# Fitting a minibinder to a Mobiluncus tail terminator

A surface that mixes oily and charged side chains poses a double problem: a binder must cover the first kind without stranding the second away from water or an opposite charge. The site on the tail terminator from Mobiluncus was such a surface, with aromatic F91, F95 and F101 alongside acidic E52, E96, D103 and E104 and basic R133.

Target sequence, possibly one domain of the protein: MGVFPDVVQMMVERISQLPDEPLVVKALPVDWREQLPVVHVTPGGGTQGFLERVTRINVDVYAAYPPAEGSESAEVLAERIHEFLVPGVGFSSCFETMEGFADEVECDPIPTTIPYQIDDVALVSATYHVTTRQQ

Starting binder, a helical design of 74 residues: SLSERSLKDLFRAIYRAFSPENRERLAELFDRYYEDLLAGEFSEEFYESLAEFLENLSPEERRVFIEEFIAAFQ

This is the structural model for those sequences.
């Protein structure tokens, strides 16, 4: 019997496949405000079905506000990540990384700007529901 | 269901042999004809779409698709 993949690691690997990738981390470094934009990937629980596990993965995009000339806003970057992870429903969201294969990815809530108390930083958050099987 | 699991296994096996561009086309084919694939009952429209789909694959990709498809539906 196989094991369920480490979905946080899987999502870090997947987002890192994005062209012109931002810094993608599981834990915000102390100097994260100096390394913007930063994509913070954290677990959010999940559900266990008969053969499948659906893991909730929070993807928090931090970027400078207002964005520097020629740079993406947090909103634009979060939407670009969303389109990459969920280009369609069903089989269109399947992917494989070094960590394993994901059978489906859905997004709920969709990328949403979060009122954030740090000046000059925008935060956009989304949760991805990643379906995996033991492998 | 067991047929849904088998369809997902088929997709994954083919996916691994495909280029990123052709993975997208594979997903579109499977999503569009999902019910046909689950039922194992293929319309003339499906075979026409499949023929066009296969035309744009590399020889290796075509071989893998055909091998896995036949194995799944025999």
């Amino acid at each position: 019997m196989g094991v369920f993949p480490d979905v946080v690691q899987m999502m870090v690997e997947r987002i890192s496949q994005l062209p012109d990738e931002p810094l993608v981390v599981k834990a915000l470094p102390v100097d994260w405000r100096e390394q913007l934009p930063v994509v913070h990937v954290t677990p959010g629980g999940g559900t266990q079905g008969f053969l499948e596990r659906v893991t909730r993965i929070n993807v928090d995009v931090y970027a400078a506000y207002p964005p520097a000339e020629g740079s993406e806003s947090a909103e634009v970057l979060a939407e670009r990540i969303h389109e990459f992870l969920v280009p369609g429903v069903g089989f269109s969201s399947c992917f494989e990384t070094m960590e394993g294969f994901a059978d489906e990815v859905e997004c709920d809530p969709i990328p949403t700007t979060i009122p954030y108390q740090i000046d000059d930083v925008a935060l956009v958050s989304a949760t991805y529901h990643v379906t995996t099987r033991q492998q | 269901s067991l047929s849904e699991r088998s369809l997902k296994d088929l997709f994954r096996a083919i996916y691994r042999a495909f280029s990123p561009e052709n993975r997208e086309r594979l997903a579109e084919l499977f999503d569009r004809y999902y019910e046909d694939l689950l039922a194992g009952e293929f319309s003339e429209e499906f075979y026409e779409s499949l023929a066009e789909f296969l035309e744009n694959l590399s020889p290796e990709e075509r071989r893998v698709f055909i091998e896995e498809f036949i194995a799944a539906f025999q």

All structures and binding effects described here were computed, not observed. Each candidate carried one substitution in the binder and was compared with the parent, the best design up to that point.

## 1. E68Q

E68, in helix 4, had no steady contact with the target. Replacing it with glutamine was predicted to be harmless but brought no gain, so the parent was kept. Q68 also stayed clear of the interface, suggesting that this charge mattered little.

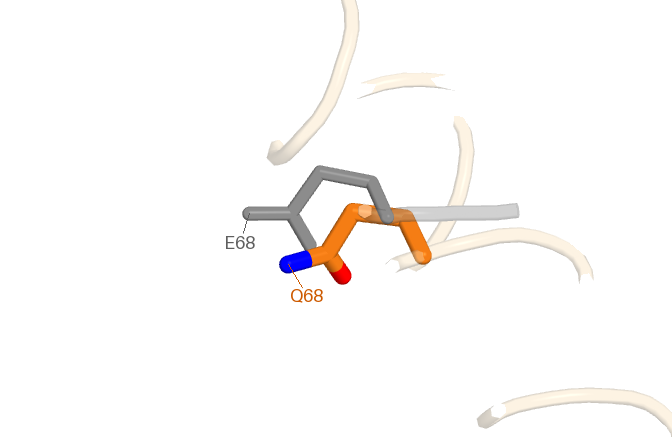
E68Q, with the old side chain gray and the new one orange; target residues, blue in these close-ups, are too distant to appear. The close-ups each come from a single predicted structure, whose polar contacts are dashed; the description keeps to bonds found in a majority of the models.

## 2. F11W

F11, in helix 1, rested against the target's F91 and C94. The tryptophan candidate scored far below the parent. It could not be placed reliably on the target, perhaps because the larger indole ring did not fit the space filled by phenylalanine.

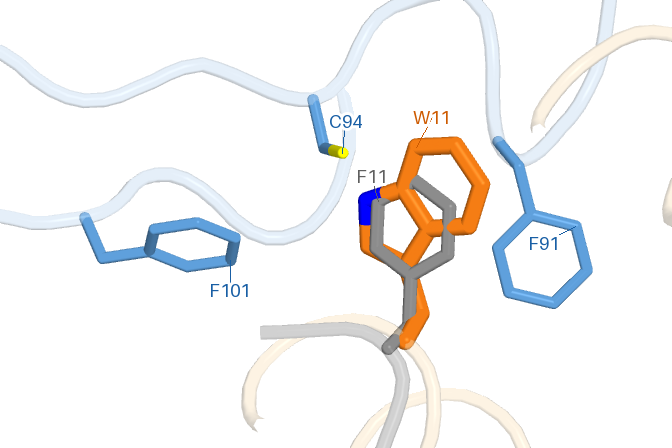
F11W with target residues F91, C94 and F101.

## 3. F30M

From helix 2, F30 lay against the target's F91. With methionine here, the candidate was predicted to bind worse. M30 still reached F91, but a flexible chain probably supported that ring less well than another aromatic ring did.

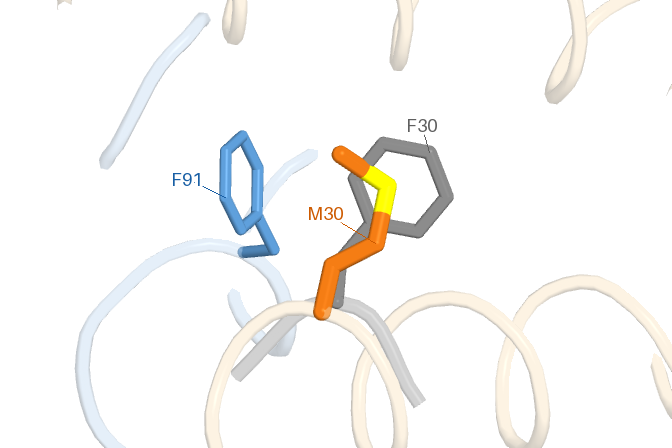
F30M beside target F91.

## 4. F30A

Alanine reduced the same F91-facing side chain to a methyl group. This substitution was predicted to be harmful. A30 still touched F91, so, as with methionine, contact alone seemed insufficient without phenylalanine's broad, rigid surface.

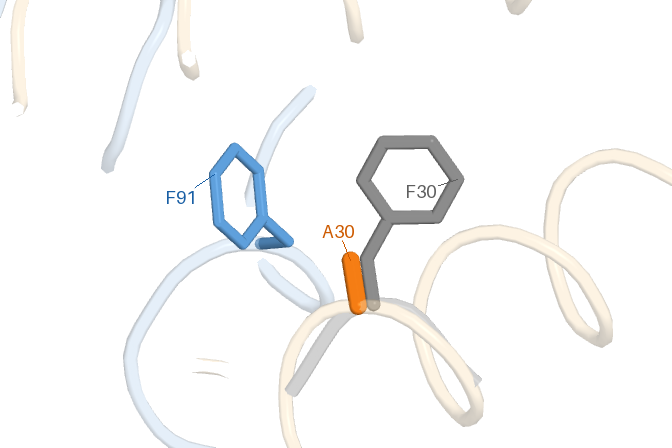
F30A beside target F91.

## 5. D31H

D31, in helix 2, sat against the target's G90 and F91 and hydrogen-bonded to S92 and to the backbone of F91 and S92. The histidine candidate was predicted to bind far worse.

H31 only grazed V89 and F91, and the hydrogen bonds vanished. The binder's F11 also left C94, although its K8 gained a salt bridge to E104. A compact carboxylate is well suited to accepting hydrogen bonds from backbone amides, a role the bulkier imidazole apparently could not fill.

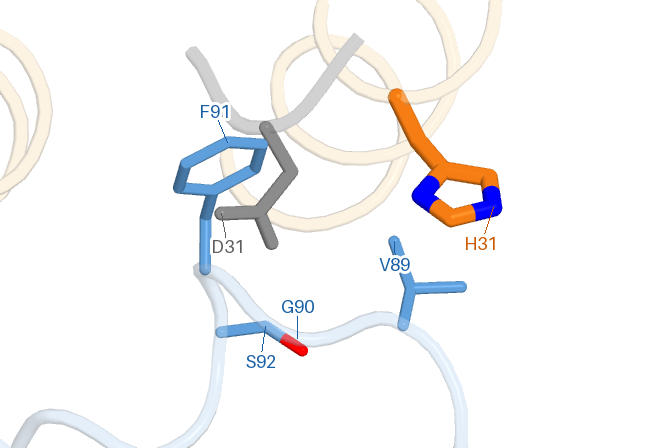
D31H with target residues V89, G90, F91 and S92.

## 6. Y15H

Y15, in helix 1, covered the target's F95 and F101. Histidine in its place scored far below the parent.

H15 kept F101 but exchanged F95 for F91 and C94. Elsewhere, the binder's K8, F11 and I14 gained contacts with E104, G90 and F91, respectively, while its L7 lost F91, F11 lost C94 and D31 lost its hydrogen bond to the F91 backbone. The smaller, more polar ring probably let the interface slip into a poorer fit.

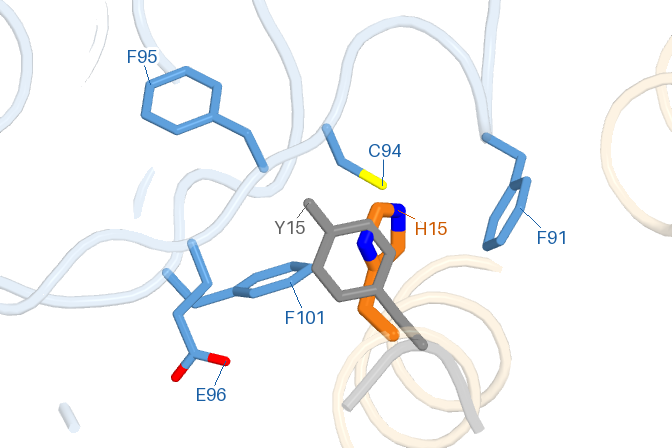
Y15H with target residues F91, C94, F95, E96 and F101.

## 7. D9W

D9, in helix 1, formed a salt bridge with the target's R133. Tryptophan here was predicted to be very harmful. No dependable binding pose emerged, plausibly because a bulky neutral ring had displaced the arginine's charged partner.

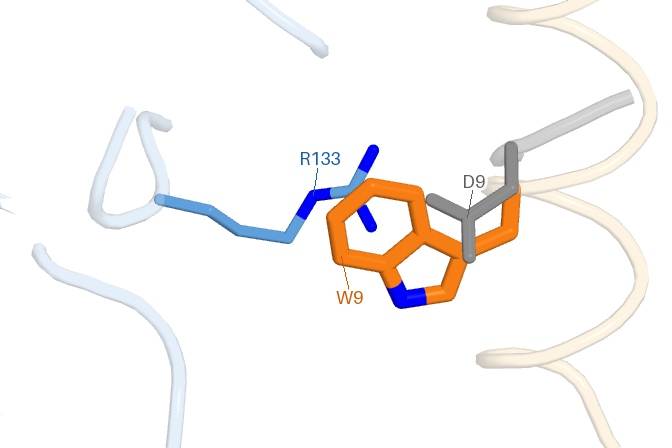
D9W beside target R133.

## 8. R16N

R16, also in helix 1, made a salt bridge to the target's E96. The asparagine candidate was predicted to bind much worse. Its position on the target became uncertain, suggesting that a short neutral amide could not replace arginine's reach and charge.

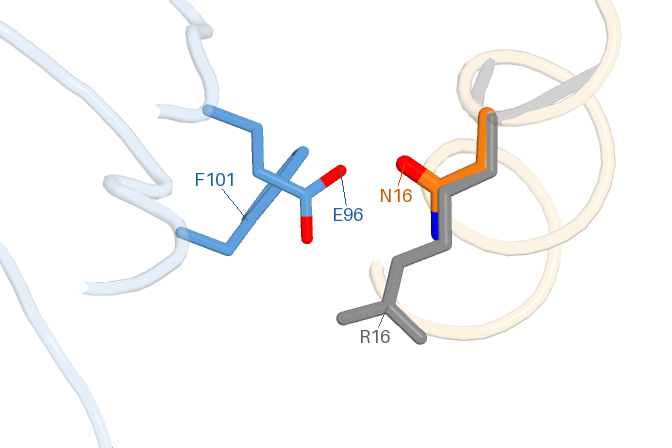
R16N, laid onto the parent's pose, with target residues E96 and F101.

## 9. K8W

K8, in helix 1, lay along the target's F91 and paired with E52. With tryptophan, the candidate scored far below the parent. W8 touched F91 and D103 but could form no salt bridge. Lysine probably suited this spot because it offered both a slim hydrocarbon stem for the ring and a positive tip for nearby acids.

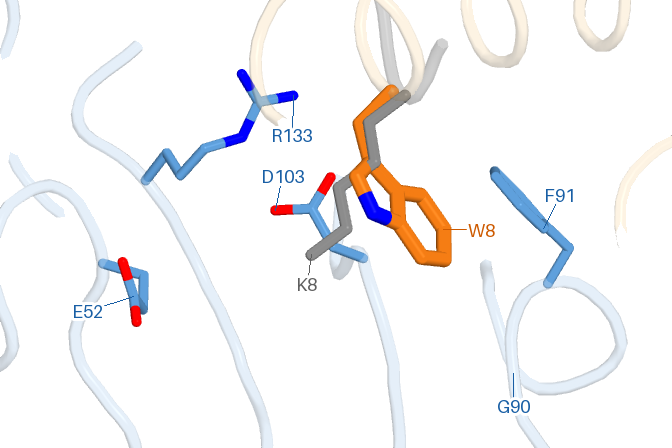
K8W with target residues E52, G90, F91, D103 and R133.

## 10. R16W

Tryptophan next replaced the arginine that paired with the target's E96. The substitution was predicted to be very harmful. As with asparagine, no reliable pose was found, so size apparently could not make up for the missing positive charge.

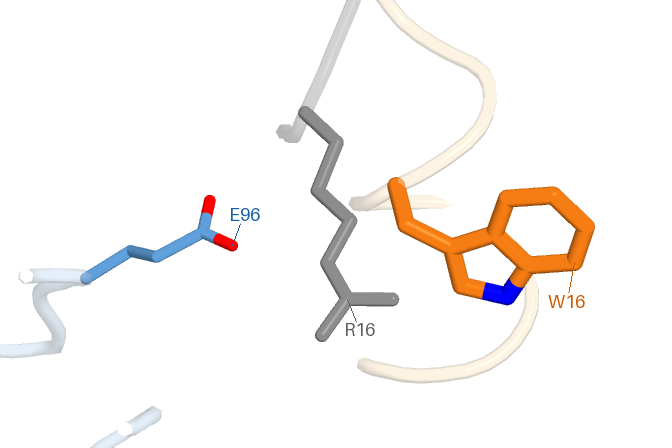
R16W beside target E96.

## 11. R5W

R5, in helix 1, touched the target's L51 and sat near the similarly charged R133. The tryptophan candidate was predicted to bind better and became the new parent.

W5 lay against L51, E52 and R133. The substitution probably relieved charge repulsion while adding a broad surface against those side chains. The gain came even though the binder's K8 lost its salt bridge to E52, so that particular pairing appeared dispensable.

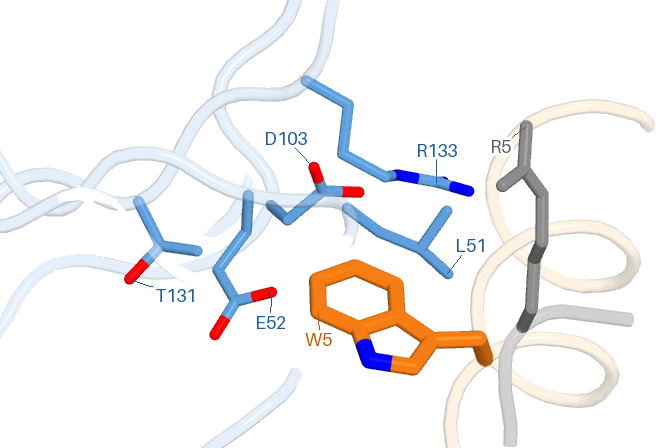
R5W with target residues L51, E52, D103, T131 and R133.

## 12. D9Y

In the parent, now carrying W5, D9 still paired with the target's R133. Tyrosine at this position scored below the parent. Y9 leaned on R133 and hydrogen-bonded to it, while the binder's Y15 lost a hydrogen bond that it had made to the E96 backbone in the parent. Together with D9W, this suggested that R133 was better served here by a negative charge than by a ring.

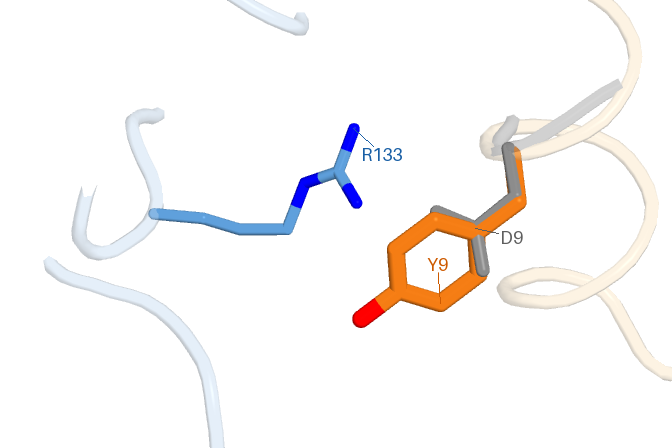
D9Y beside target R133.

## 13. A27G

A27, in helix 2, rested on the target's F91. Removing its methyl group was predicted to be helpful, and the candidate, with both W5 and G27, became the parent.

G27 only brushed F91 and S92, while the binder's R16 added close packing to its salt bridge with E96. Glycine usually destabilizes helices, and the contacts did not clearly explain the gain. The extra room may have let the binder settle more comfortably.

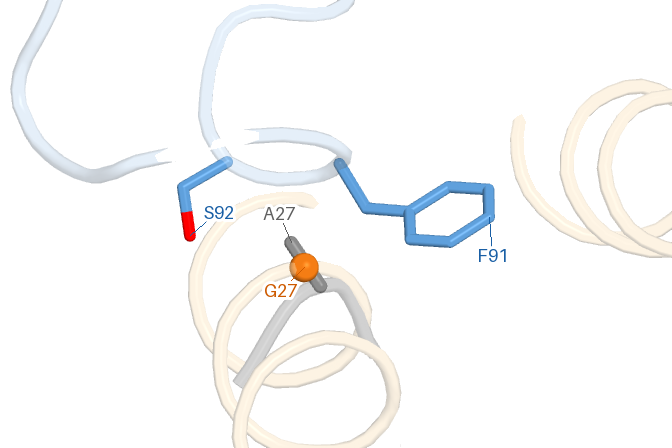
A27G with target residues F91 and S92.

## 14. F65Y

F65, in helix 4, made no lasting contact with the target. The tyrosine candidate was predicted to bind far worse.

Y65 made none either, yet the binder's L7 and K8 came off F91, and its F11 came off C94. Its Y15 gained packing against C94 and E96, and its E4 approached the like-charged E104. The added hydroxyl may have disturbed the binder's own packing and so shifted helix 1, although the contacts could not establish this.

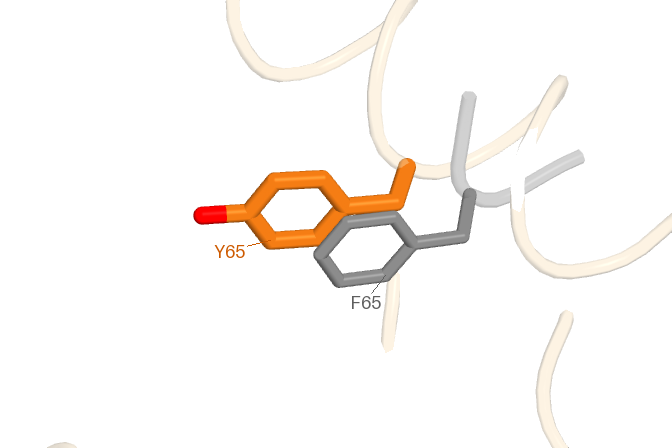
F65Y, with no target residue near enough to draw.

## 15. F73Y

F73, near the end of helix 4, also lacked a steady target contact. Tyrosine here was predicted to be harmless, scoring about level with the parent, which was retained. Y73 remained away from the target, and a position so near the chain's end may have had room for a hydroxyl.

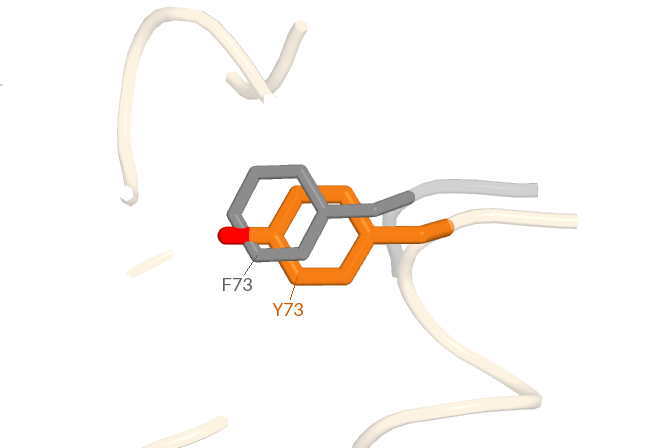
F73Y, with no target residue close enough to show.

## 16. R16E

In this parent, R16 both lay against the target's E96 and formed a salt bridge with it. Reversing the charge with glutamate was predicted to be very harmful. The candidate had no trustworthy pose, consistent with losing the bridge and setting one acid opposite another.

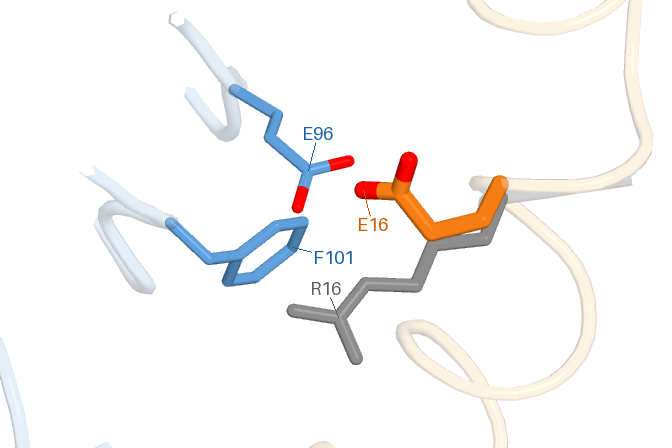
R16E, laid onto the parent's pose, with target residues E96 and F101.

## What the predictions favor at this site

The best design carried R5W and A27G. It had a confidently modelled interface and was predicted to bind far better than the starting binder.

Final sequence: SLSEWSLKDLFRAIYRAFSPENRERLGELFDRYYEDLLAGEFSEEFYESLAEFLENLSPEERRVFIEEFIAAFQ

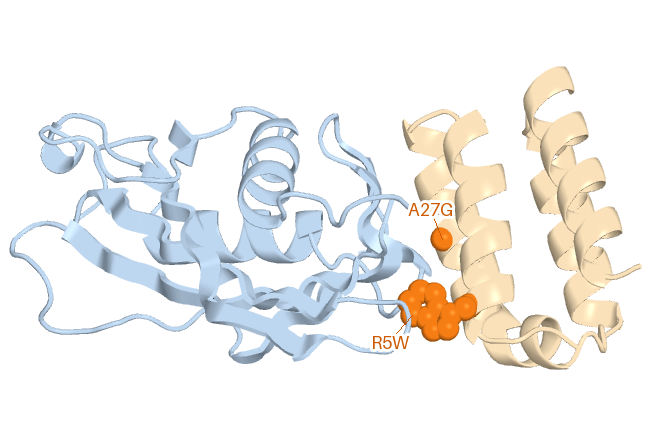
The final complex, with the target pale blue, the binder pale orange and the substituted positions, W5 and G27, as orange spheres.

The predictions favored a close hydrophobic collar around the target's F91, supplied by the binder's L7, F11, F30, Y34 and the stem of K8. Phenylalanine was preferred at 11 and 30, and glycine over alanine at 27. Tyrosine at 15 covered the target's F95 and F101, with R12 also against F101, while tryptophan at 5 spanned L51, E52, D103 and R133. L7, R12 and Y34 were never varied, so their importance remained untested.

Around this packing, the predictions favored matched polar partners on the binder: aspartate at 31 for the target's S92 and neighboring backbone, aspartate at 9 for R133, arginine at 16 for E96, and lysine at 8, which finally paired with E104. They argued against trading these residues for rings, removing or reversing the charge at 16, enlarging F11, shrinking Y15 or F30, and adding a hydroxyl to F65, even though it lay outside the interface.